Antibody mutants against a YlxR family protein from Rothia

Target, the Rothia YlxR family protein: MNGQPSLPDCLRFGRNHANKTKGAPQLHTPVRTCIGCRTTAPAHDLVRIALTQTEPPRAVFDRAKNLPGRGAWLHHTPECLALALKKNALARAFRTRVEANELVIPA

Starting antibody Fv, numbered sequentially along each chain: VH: QITLKESGPTLVKPTQTLTLTCTFSGFLLSTSGVFISWIRQPPGKALEWLASIPGNGLNINNPSLKSRLTVTKDTSKNQVVLTMTNMDPVDTATYYCARRDIGRPYFGAFDVWGQGTLVTVSS VL: DIQMTQSPSSLSTSVGDRVTITCRASQGINNYLAWYQQKPGKAPKLLIYAASSLQSGVASRFSGSGSGTDFTFTISSLQPEDVATYFCQQLLSLPLTFGQGTKLEIK

The predicted pose of the binder on its target:
């Protein structure tokens, strides 16, 4: 069993605090904050957003959670996307100018 | 048991401001993925989504209503308040508050509704 | 804005009949669709979410199917208490939008 580049250094606790399970390779669900509604959730309940290596950088959904660089996390709903775009949260999360014109909820 | 209930005036005059309160119980608005929304239904017509608000963060309004809508919350009182300015007879509708939980399943719908309150806009 | 068009606008059938109502989205919405029942003078009640998932506590005679743009709601055997108006709703993009409804009556 391959335990993996999960995010052991980014444990966050909230309402979903639970004991870790041993026996298989490390099953570990990091907690992330949705940049839209600003509540926390297990990372598997959120979609990752990453930047392309273009100029200017473009925000894209990273469904496989394997694109390089800094990530932002979002509930997979139009409400949270709208909140993130409304507050310039992407530029804040990535610490740079970001184009998000084509960022839509993945089907 | 989860409940929502709308309260406020049932008759307003054109140009006046409407204020409606949604009082809820049986859940915390601070729960991850929970939104309270305002939705209205003109008599005999389709439902129209007005606005949504999560426990942490700002609200989202239907752009067709522009800046007429303000939604605020008071989590200590389990209340969400809709304020809608410059009322017009076309705004006559039954106004509902409803809960949506987007946490599980990810694309949950409006699973709990208040009973609604009819607001008539007339001279 | 995504428009939701229901068919038929009204329907009159007999107890025990199969009822079929359709809903079409003006653009693809994957499975981001819900069905509601609304009885006269009452709030909507959620029946189906994610196009085909039955809400907890809802009778099994209700079902939904479809994806993309074309969706179907079915009552396998109509009961007297099913007299109501039925609505679809898309949850893919803002503004969230509803169908105009189908009024179901018993002959």
């Amino acid at each position: 069993m391959n335990g993996q580049p999960s995010l052991p250094d980014c444990l966050r606790f909230g309402r979903n605090h639970a004991n870790k399970t041993k026996g298989a390779p490390q099953l570990h669900t990091p907690v992330r904050t949705c940049i839209g509604c600003r509540t926390t959730a297990p990372a598997h309940d959120l979609v990752r957003i990453a930047l392309t290596q273009t100029e200017p950088p473009r925000a894209v959904f990273d469904r496989a959670k394997n694109l390089p660089g800094r990530g932002a996390w979002l509930h997979h709903t139009p409400e949270c996307l709208a909140l993130a775009l409304k507050k310039n949260a992407l530029a804040r999360a990535f610490r740079t100018r970001v184009e998000a014109n084509e960022l839509v909820i993945p089907a | 048991q989860i409940t929502l209930k709308e309260s406020g005036p049932t008759l307003v005059k054109p140009t006046q401001t409407l204020t409606l309160t949604c009082t809820f119980s049986g859940f915390l608005l601070s729960t991850s993925g929970v939104f309270i929304s305002w939705i209205r239904q003109p008599p005999g017509k389709a439902l129209e989504w007005l606005a949504s608000i999560p426990g942490n963060g700002l609200n989202i309004n239907n752009p067709s209503l522009k800046s007429r809508l303000t939604v605020t919350k008071d989590t200590s009182k389990n209340q969400v308040v809709l304020t809608m300015t410059n009322m017009d007879p076309v705004d006559t509708a039954t106004y509902y508050c409803a809960r949506r939980d987007i946490g599980r399943p990810y694309f949950g719908a409006f699973d709990v509704w208040g009973q609604g309150t009819l607001v008539t806009v007339s001279s | 804005d995504i428009q939701m068009t229901q068919s038929p606008s009204s329907l009159s059938t007999s107890v025990g009949d199969r009822v079929t109502i359709t809903c079409r989205a003006s653009q693809g919405i994957n499975n981001y669709l819900a069905w509601y029942q609304q009885k006269p003078g009452k709030a909507p009640k959620l029946l189906i979410y994610a196009a085909s998932s039955l809400q907890s506590g809802v009778a099994s005679r209700f079902s939904g199917s479809g994806s993309g743009t074309d969706f179907t709601f079915t009552i396998s055997s109509l009961q007297p208490e099913d007299v109501a108006t039925y609505f679809c709703q898309q949850l893919l993009s803002l503004p969230l939008t509803f169908g105009q409804g189908t009024k179901l009556e018993i002959k």

All structures and binding outcomes here are computed predictions, with no experimental measurements behind them.

1. Changing light-chain asparagine 30 to glycine is predicted to strengthen binding greatly over the starting design, our initial reference. In CDR-L1, Asn30 lies against the target's last residue, Ala107, and hydrogen-bonds to its backbone. Glycine hardly reaches Ala107, but nearby light-chain Tyr32 gains a hydrogen bond to target His76. Removing the side chain may let the loop settle into a position worth more than the lost contact. This mutant becomes the reference.

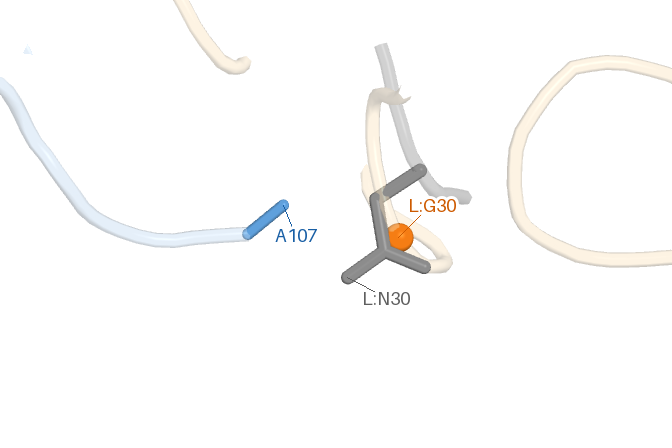
Light-chain asparagine 30 to glycine beside target Ala107, with the old side chain in gray, the new residue in orange and the target in blue. Here and below, any dashes link polar atoms that lie close in one sampled model; the description keeps to bonds found in a majority of the models.

2. With light-chain leucine 96 changed to lysine, predicted affinity is lower. This CDR-L3 leucine only grazes Pro78 and Glu79 on a target helix. Lysine forms a salt bridge with Glu79, but light-chain Leu94 loses its contact with that glutamate, and heavy-chain Leu58 leaves target Lys86. A charge entering an interface must shed water, and the new bridge may not repay that cost. The reference keeps Leu96.

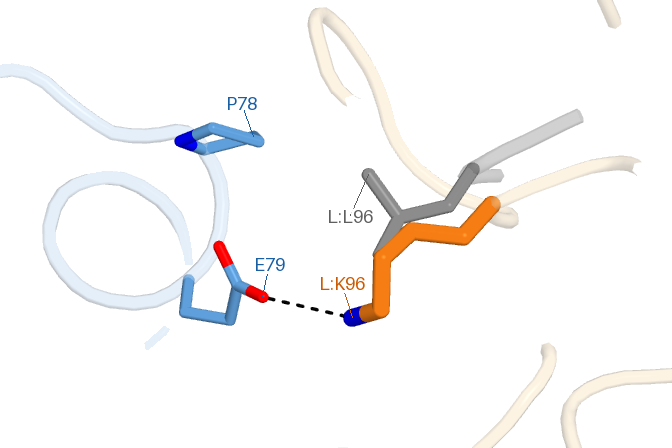
Light-chain leucine 96 to lysine, with target Pro78 and Glu79.

3. Heavy-chain proline 105 to lysine, together with light-chain glycine 30 to methionine, is predicted to diminish binding. In CDR-H3, Pro105 brushes target Asp45, whereas lysine finds no lasting partner despite its complementary charge. Light-chain Met30 rests against target Pro106, and light-chain Leu92 shifts from target Ala107 to Pro106. Either the loss of proline's rigidity or the return of bulk at position 30 could be responsible. Neither mutation is kept.

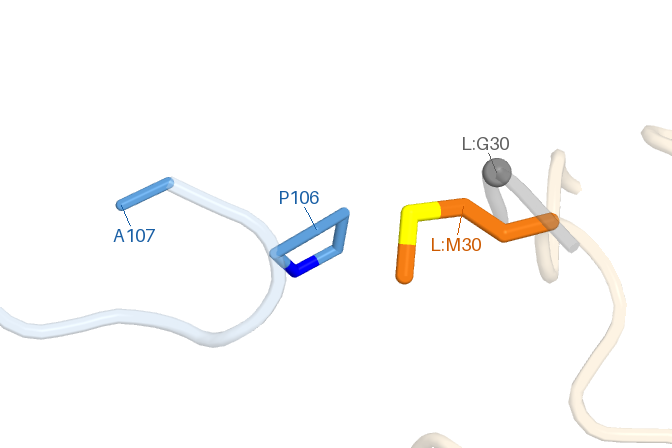
Light-chain glycine 30 to methionine, with target Pro106 and Ala107.

4. This mutant changes heavy-chain serine 52 to tyrosine and heavy-chain arginine 100 to lysine, and computed binding goes down. Ser52 in CDR-H2 scarcely meets target Glu79, while tyrosine hydrogen-bonds to its backbone and lies against both it and Leu83. In CDR-H3, Lys100 preserves arginine's salt bridge to Glu79. The interface looks richer, so the contacts do not explain the decline. The reference stays as it is.

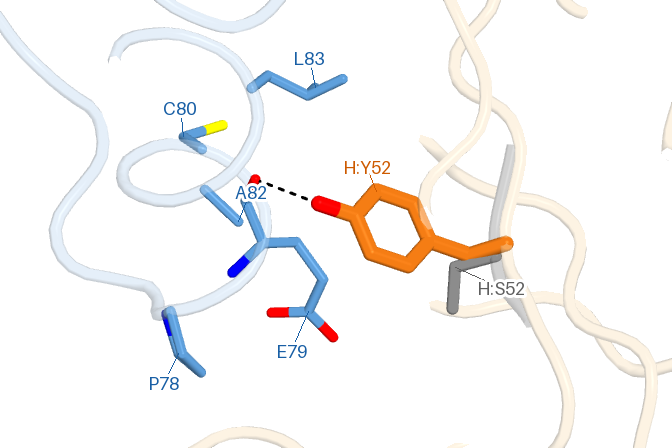
Heavy-chain serine 52 to tyrosine, with target Pro78, Glu79, Cys80, Ala82 and Leu83.

5. Heavy-chain tyrosine 106 to aspartate and light-chain tyrosine 32 to threonine leave predicted affinity about the same. Position 106 in CDR-H3 has no stable target contact with either side chain. Light-chain Thr32 gives up tyrosine's hydrogen bond and packing with target His76, but heavy-chain Phe107 now meets target His76 and Thr77. One aromatic ring may be compensating for another on this target loop. The pair is not carried forward.

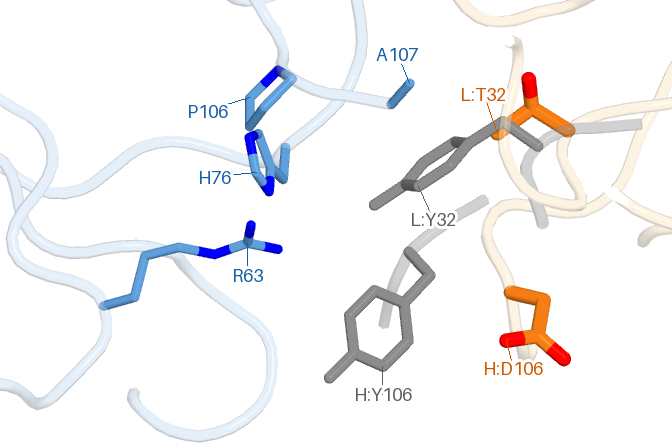
Light-chain tyrosine 32 to threonine and heavy-chain tyrosine 106 to aspartate, with target Arg63, His76, Pro106 and Ala107.

6. After heavy-chain asparagine 59 to serine and heavy-chain isoleucine 60 to valine, computed binding is essentially unchanged. Position 59 in CDR-H2 hydrogen-bonds to target Lys86 through its backbone, which serine can do equally well. Valine, one carbon smaller than isoleucine, still reaches target Glu79, Ala82 and Leu83. These preserved contacts fit the neutral result, although heavy-chain Leu58 loses touch with Lys86. The reference is retained.

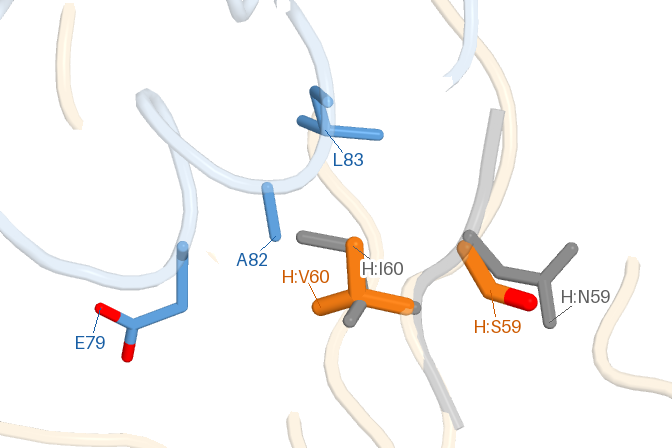
Heavy-chain isoleucine 60 to valine and asparagine 59 to serine near target Glu79, Ala82 and Leu83, with the old binder laid onto the new pose.

7. A mutant combining heavy-chain phenylalanine 35 to tyrosine with heavy-chain asparagine 56 to glutamate is predicted to bind much worse. Phe35 in CDR-H1 sits among target Cys37, Glu79, Cys80 and Leu83, and tyrosine loses the Cys37 contact. In CDR-H2, position 56 only skims target Cys37 and Arg38 before and after, so glutamate gains no salt bridge. An extra hydroxyl in a crowded site or an unpaired charge could each be costly. Both mutations are dropped.

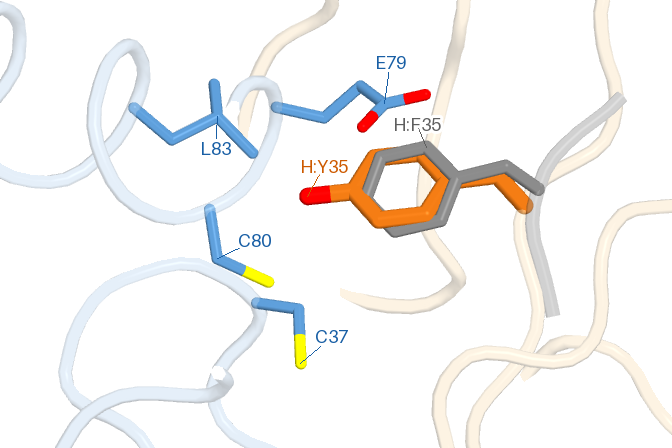
Heavy-chain phenylalanine 35 to tyrosine, with target Cys37, Glu79, Cys80 and Leu83.

8. With heavy-chain arginine 100 to asparagine and light-chain glycine 28 to tryptophan, predicted affinity is far lower. In the reference, Arg100 forms a salt bridge with target Glu79, and Gly28 in CDR-L1 lies at the fringe of target Ala107. The mutant cannot be placed reliably on the target, so its contacts are unknown. Losing the charge pair is a plausible cause, though the bulky tryptophan may contribute. The reference stands.

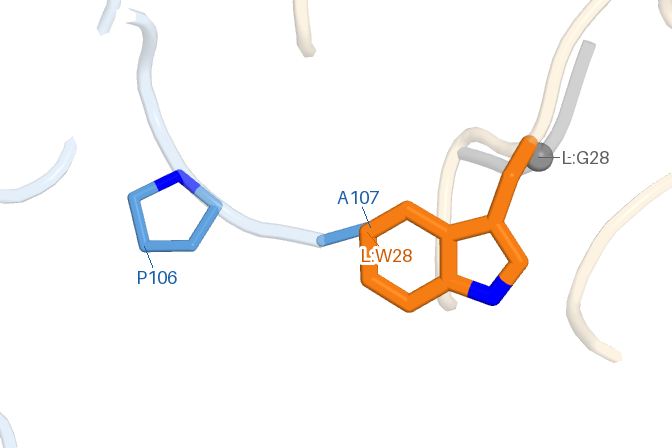
Light-chain glycine 28 to tryptophan near target Pro106 and Ala107, with the mutant laid onto the earlier design's pose.

9. Heavy-chain phenylalanine 35 to valine, paired with heavy-chain asparagine 59 to serine, is predicted to boost binding. Valine gives up the ring's broad packing and stays only faintly in touch with target Glu79. Ser59 loses the backbone bond to target Lys86, and heavy-chain Ser32 loses its bonds to target Thr39 and Thr40. In exchange, heavy-chain Ser52 hydrogen-bonds to Glu79 and heavy-chain Pro54 settles against target Cys37. The smaller residue at 35 may let CDR-H2 sit differently, although neither mutation is tested alone. Both enter the reference.

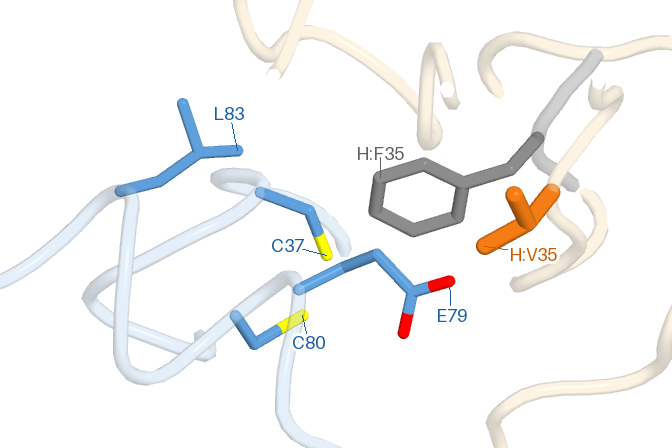
Heavy-chain phenylalanine 35 to valine, with target Cys37, Glu79, Cys80 and Leu83.

10. Changing heavy-chain arginine 100 to leucine and light-chain leucine 92 to tyrosine is predicted to weaken binding sharply. By now Arg100 hydrogen-bonds to target Thr77 as well as pairing with Glu79, and a leucine side chain can do neither. Leu92 in CDR-L3 lies against target Ile105 and Ala107, where tyrosine may be too large. No dependable bound structure emerges. The parallel with mutant 8 suggests that the arginine matters, but each case includes a second mutation. Neither change is adopted.

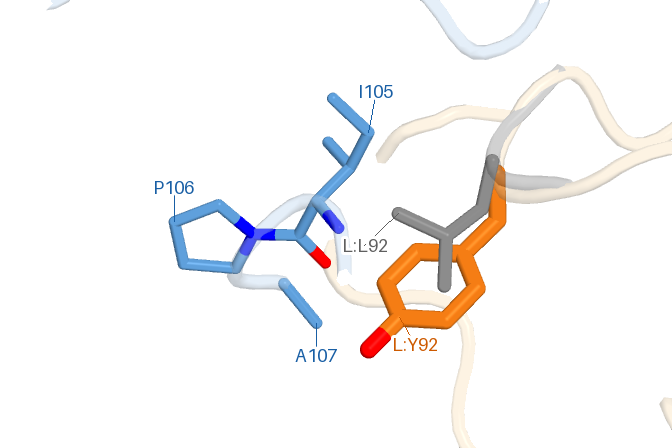
Light-chain leucine 92 to tyrosine near target Ile105, Pro106 and Ala107, with the mutant laid onto the earlier design's pose.

11. When heavy-chain glycine 55 is changed to tyrosine, computed binding goes down steeply. This CDR-H2 glycine makes only glancing contact with target Cys37 and Thr39. Tyrosine spreads across Cys37, Arg38 and Thr39, and heavy-chain Ser32 and Asn56 gain hydrogen bonds to the target backbone, while light-chain Leu92 loses target Ala107. The contacts alone do not account for so large a drop. The loop may need a backbone shape that glycine adopts most easily. The reference keeps Gly55.

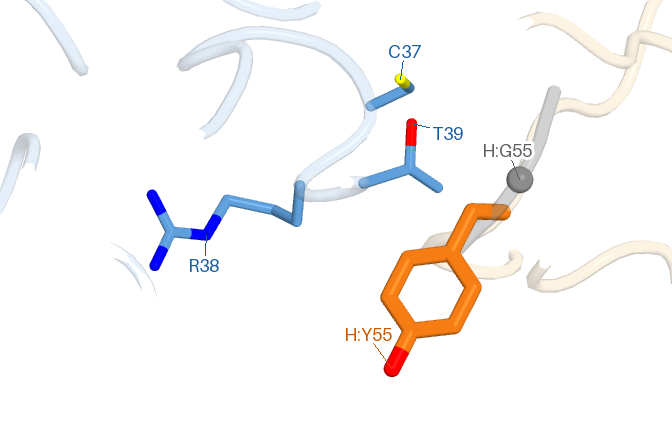
Heavy-chain glycine 55 to tyrosine, with target Cys37, Arg38 and Thr39.

12. Heavy-chain glycine 33 to lysine gives a mutant predicted to bind far worse. Gly33 in CDR-H1 is just within reach of target Thr39, and lysine makes no persistent contact. Elsewhere, heavy-chain Asn56 loses its backbone hydrogen bond with target Cys37, heavy-chain Arg100 loses its bond to target Thr77, and light-chain Leu92 leaves target Ala107. Such scattered losses suggest that the long side chain disturbs how several loops sit. Gly33 stays.

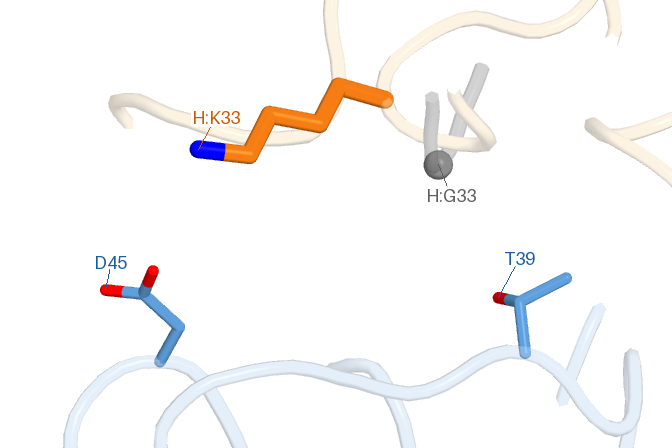
Heavy-chain glycine 33 to lysine, with target Thr39 and Asp45.

13. For heavy-chain serine 30 to arginine, predicted affinity holds about level. Both residues have only marginal contact with target Thr39, and the rest of the interface is unaltered. This CDR-H1 position probably faces enough solvent to accommodate a long, charged side chain, unlike position 33 in the same loop. The reference keeps serine.

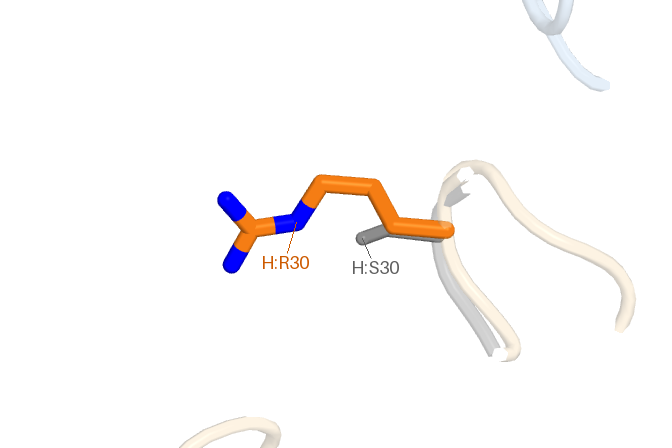
Heavy-chain serine 30 to arginine, with no target residue close enough to be drawn.

14. Heavy-chain serine 52 to asparagine is predicted to diminish binding greatly. Since mutant 9, Ser52 has nestled against target Glu79 and hydrogen-bonded to it. Asparagine can also donate hydrogen bonds, but it is larger and holds its donor farther from the backbone. The mutant's placement is too uncertain to read contacts from, so we can only infer that the site favors a short hydroxyl side chain. That would also fit the result with tyrosine in mutant 4. Ser52 remains.

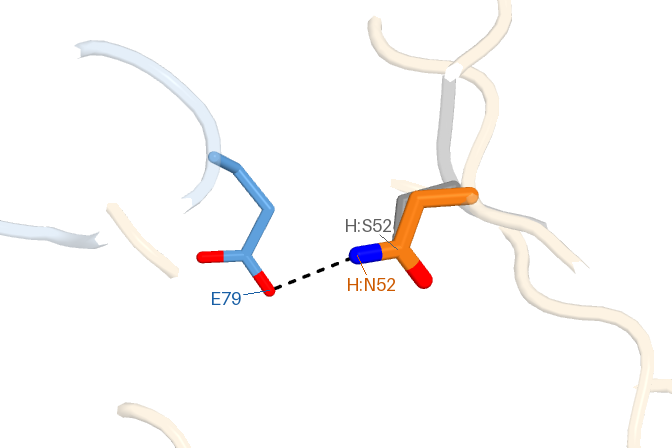
Heavy-chain serine 52 to asparagine, with target Glu79.

15. With light-chain glycine 28 to leucine and light-chain glycine 30 to isoleucine, the antibody is predicted to bind worse. Both glycines lie at the edge of target Ala107. Leu28 finds no regular partner, while Ile30 presses against Ala107 and light-chain Tyr32 loses its hydrogen bond to target His76. This reverses the exchange seen in mutant 1 and suggests again that position 30 is best left small, though Leu28 may share the cost. Both glycines are kept.

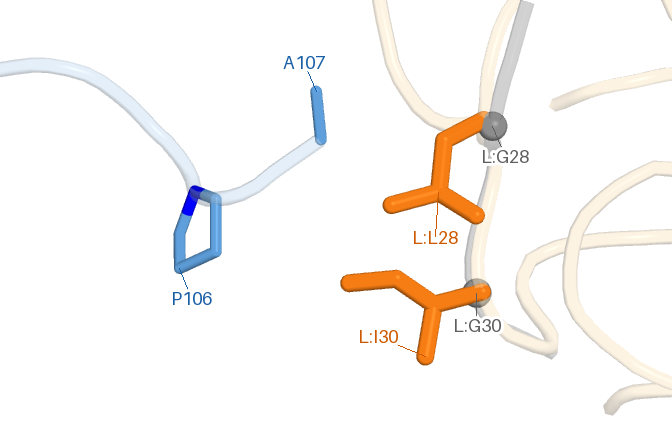
Light-chain glycine 30 to isoleucine and glycine 28 to leucine near target Pro106 and Ala107, with the old binder laid onto the new pose.

16. Heavy-chain serine 30 to glutamine and light-chain leucine 94 to valine are together predicted to weaken binding. Glutamine, like serine, hardly engages target Thr39. In CDR-L3, Val94 keeps leucine's contacts with target Pro78 and Glu79 and adds Ala82, but light-chain Leu92 loses target Ala107. Because heavy-chain position 30 tolerates arginine, the shorter, beta-branched valine is the likelier cause, though this pair cannot establish it. The reference is unchanged.

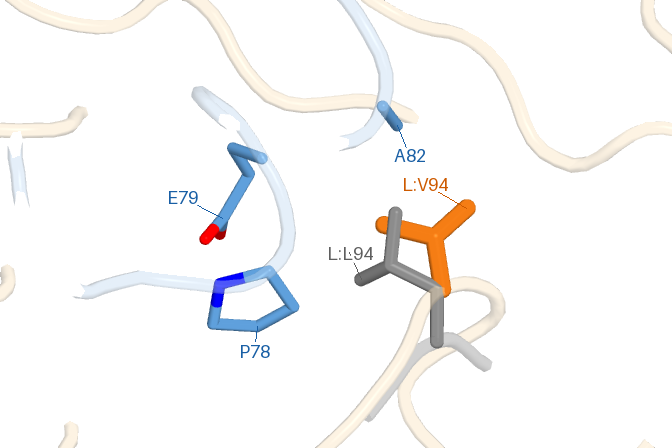
Light-chain leucine 94 to valine, with target Pro78, Glu79 and Ala82.

17. Changing light-chain serine 93 to asparagine makes little difference to computed binding. Either residue merely brushes target Pro78, and no other contact changes. Its CDR-L3 neighbors Leu92 and Leu94 do the packing, so the side chain between them probably points away from the closely fitted surface. The mutation is not carried forward.

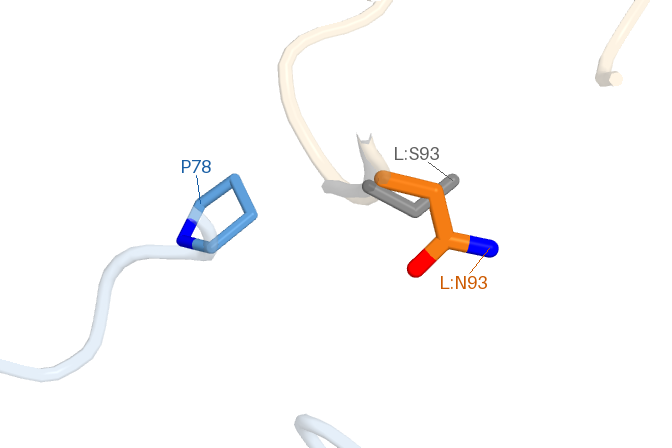
Light-chain serine 93 to asparagine, with target Pro78.

18. With heavy-chain isoleucine 60 to valine and heavy-chain glycine 108 to serine, predicted affinity is higher. Ile60 contacts Ala82 and Leu83 on the target helix, and valine keeps only Leu83. Position 108 in CDR-H3 has no sustained target contact in either form. Meanwhile, heavy-chain Asn56 comes to lie against target Arg38, and its backbone hydrogen-bonds to target Thr39, so the benefit may be indirect. Val60 was part of a neutral pair in mutant 6, but on a different reference, so neither mutation can take sole credit. This mutant becomes the reference.

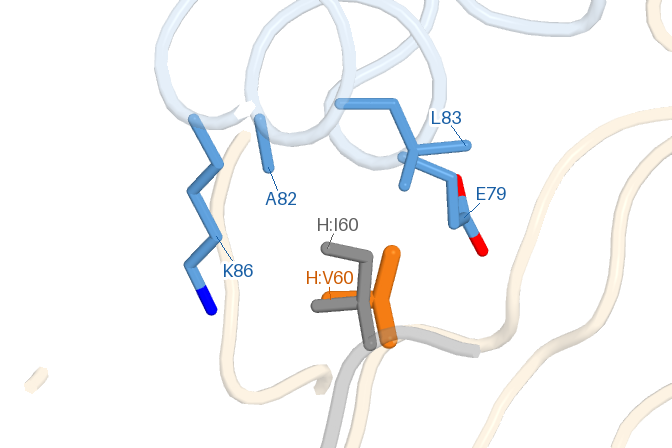
Heavy-chain isoleucine 60 to valine, with target Glu79, Ala82, Leu83 and Lys86.

Mutant 18 is the best design of the series and is predicted to bind far better than the start. It carries light-chain Gly30 and heavy-chain Val35, Ser59, Val60 and Ser108.

Its sequence: VH: QITLKESGPTLVKPTQTLTLTCTFSGFLLSTSGVVISWIRQPPGKALEWLASIPGNGLSVNNPSLKSRLTVTKDTSKNQVVLTMTNMDPVDTATYYCARRDIGRPYFSAFDVWGQGTLVTVSS VL: DIQMTQSPSSLSTSVGDRVTITCRASQGIGNYLAWYQQKPGKAPKLLIYAASSLQSGVASRFSGSGSGTDFTFTISSLQPEDVATYFCQQLLSLPLTFGQGTKLEIK

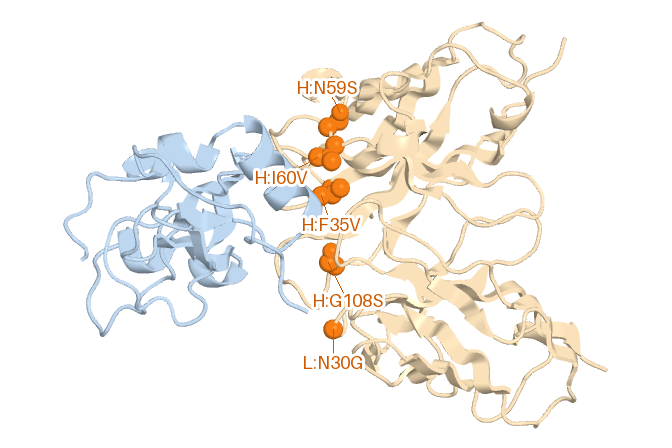
The whole final complex, with the target in pale blue, the binder in pale orange and the side chains that differ from the start as orange spheres.

The predictions favor a binder organized around target Glu79. Heavy-chain Arg100 supplies a positive charge and heavy-chain Ser52 a small hydrogen-bond donor. Nonpolar side chains of modest size surround them: heavy-chain Val35 meets Glu79, heavy-chain Pro54 and Val60 cover target Leu83, and light-chain Leu94 lies over target Pro78 and Glu79.

On one flank, the modelled interface relies on backbone hydrogen bonds from heavy-chain Asn56 and Gly57 to target Cys37, with Asn56 also engaging the target strand at Arg38 and Thr39. On the other, light-chain Tyr32 hydrogen-bonds to target His76 and joins light-chain Leu92 against target Ile105, although the tyrosine appears replaceable. From heavy-chain CDR-H3, Ile102 and Pro105 give nonpolar cover to the target loop from His75 to Thr77, and Arg104 pairs with target Asp45.

The predictions also favor glycine at light-chain 30 and heavy-chain 33 and 55, while heavy-chain 30 and light-chain 93 allow some variation. They argue against enlarging heavy-chain Ser52, placing lysine at light-chain 96 and, on the evidence of paired mutations only, replacing heavy-chain Arg100. Against this target, a larger side chain that adds contacts often comes with lower predicted affinity, probably because small residues let the loops sit well.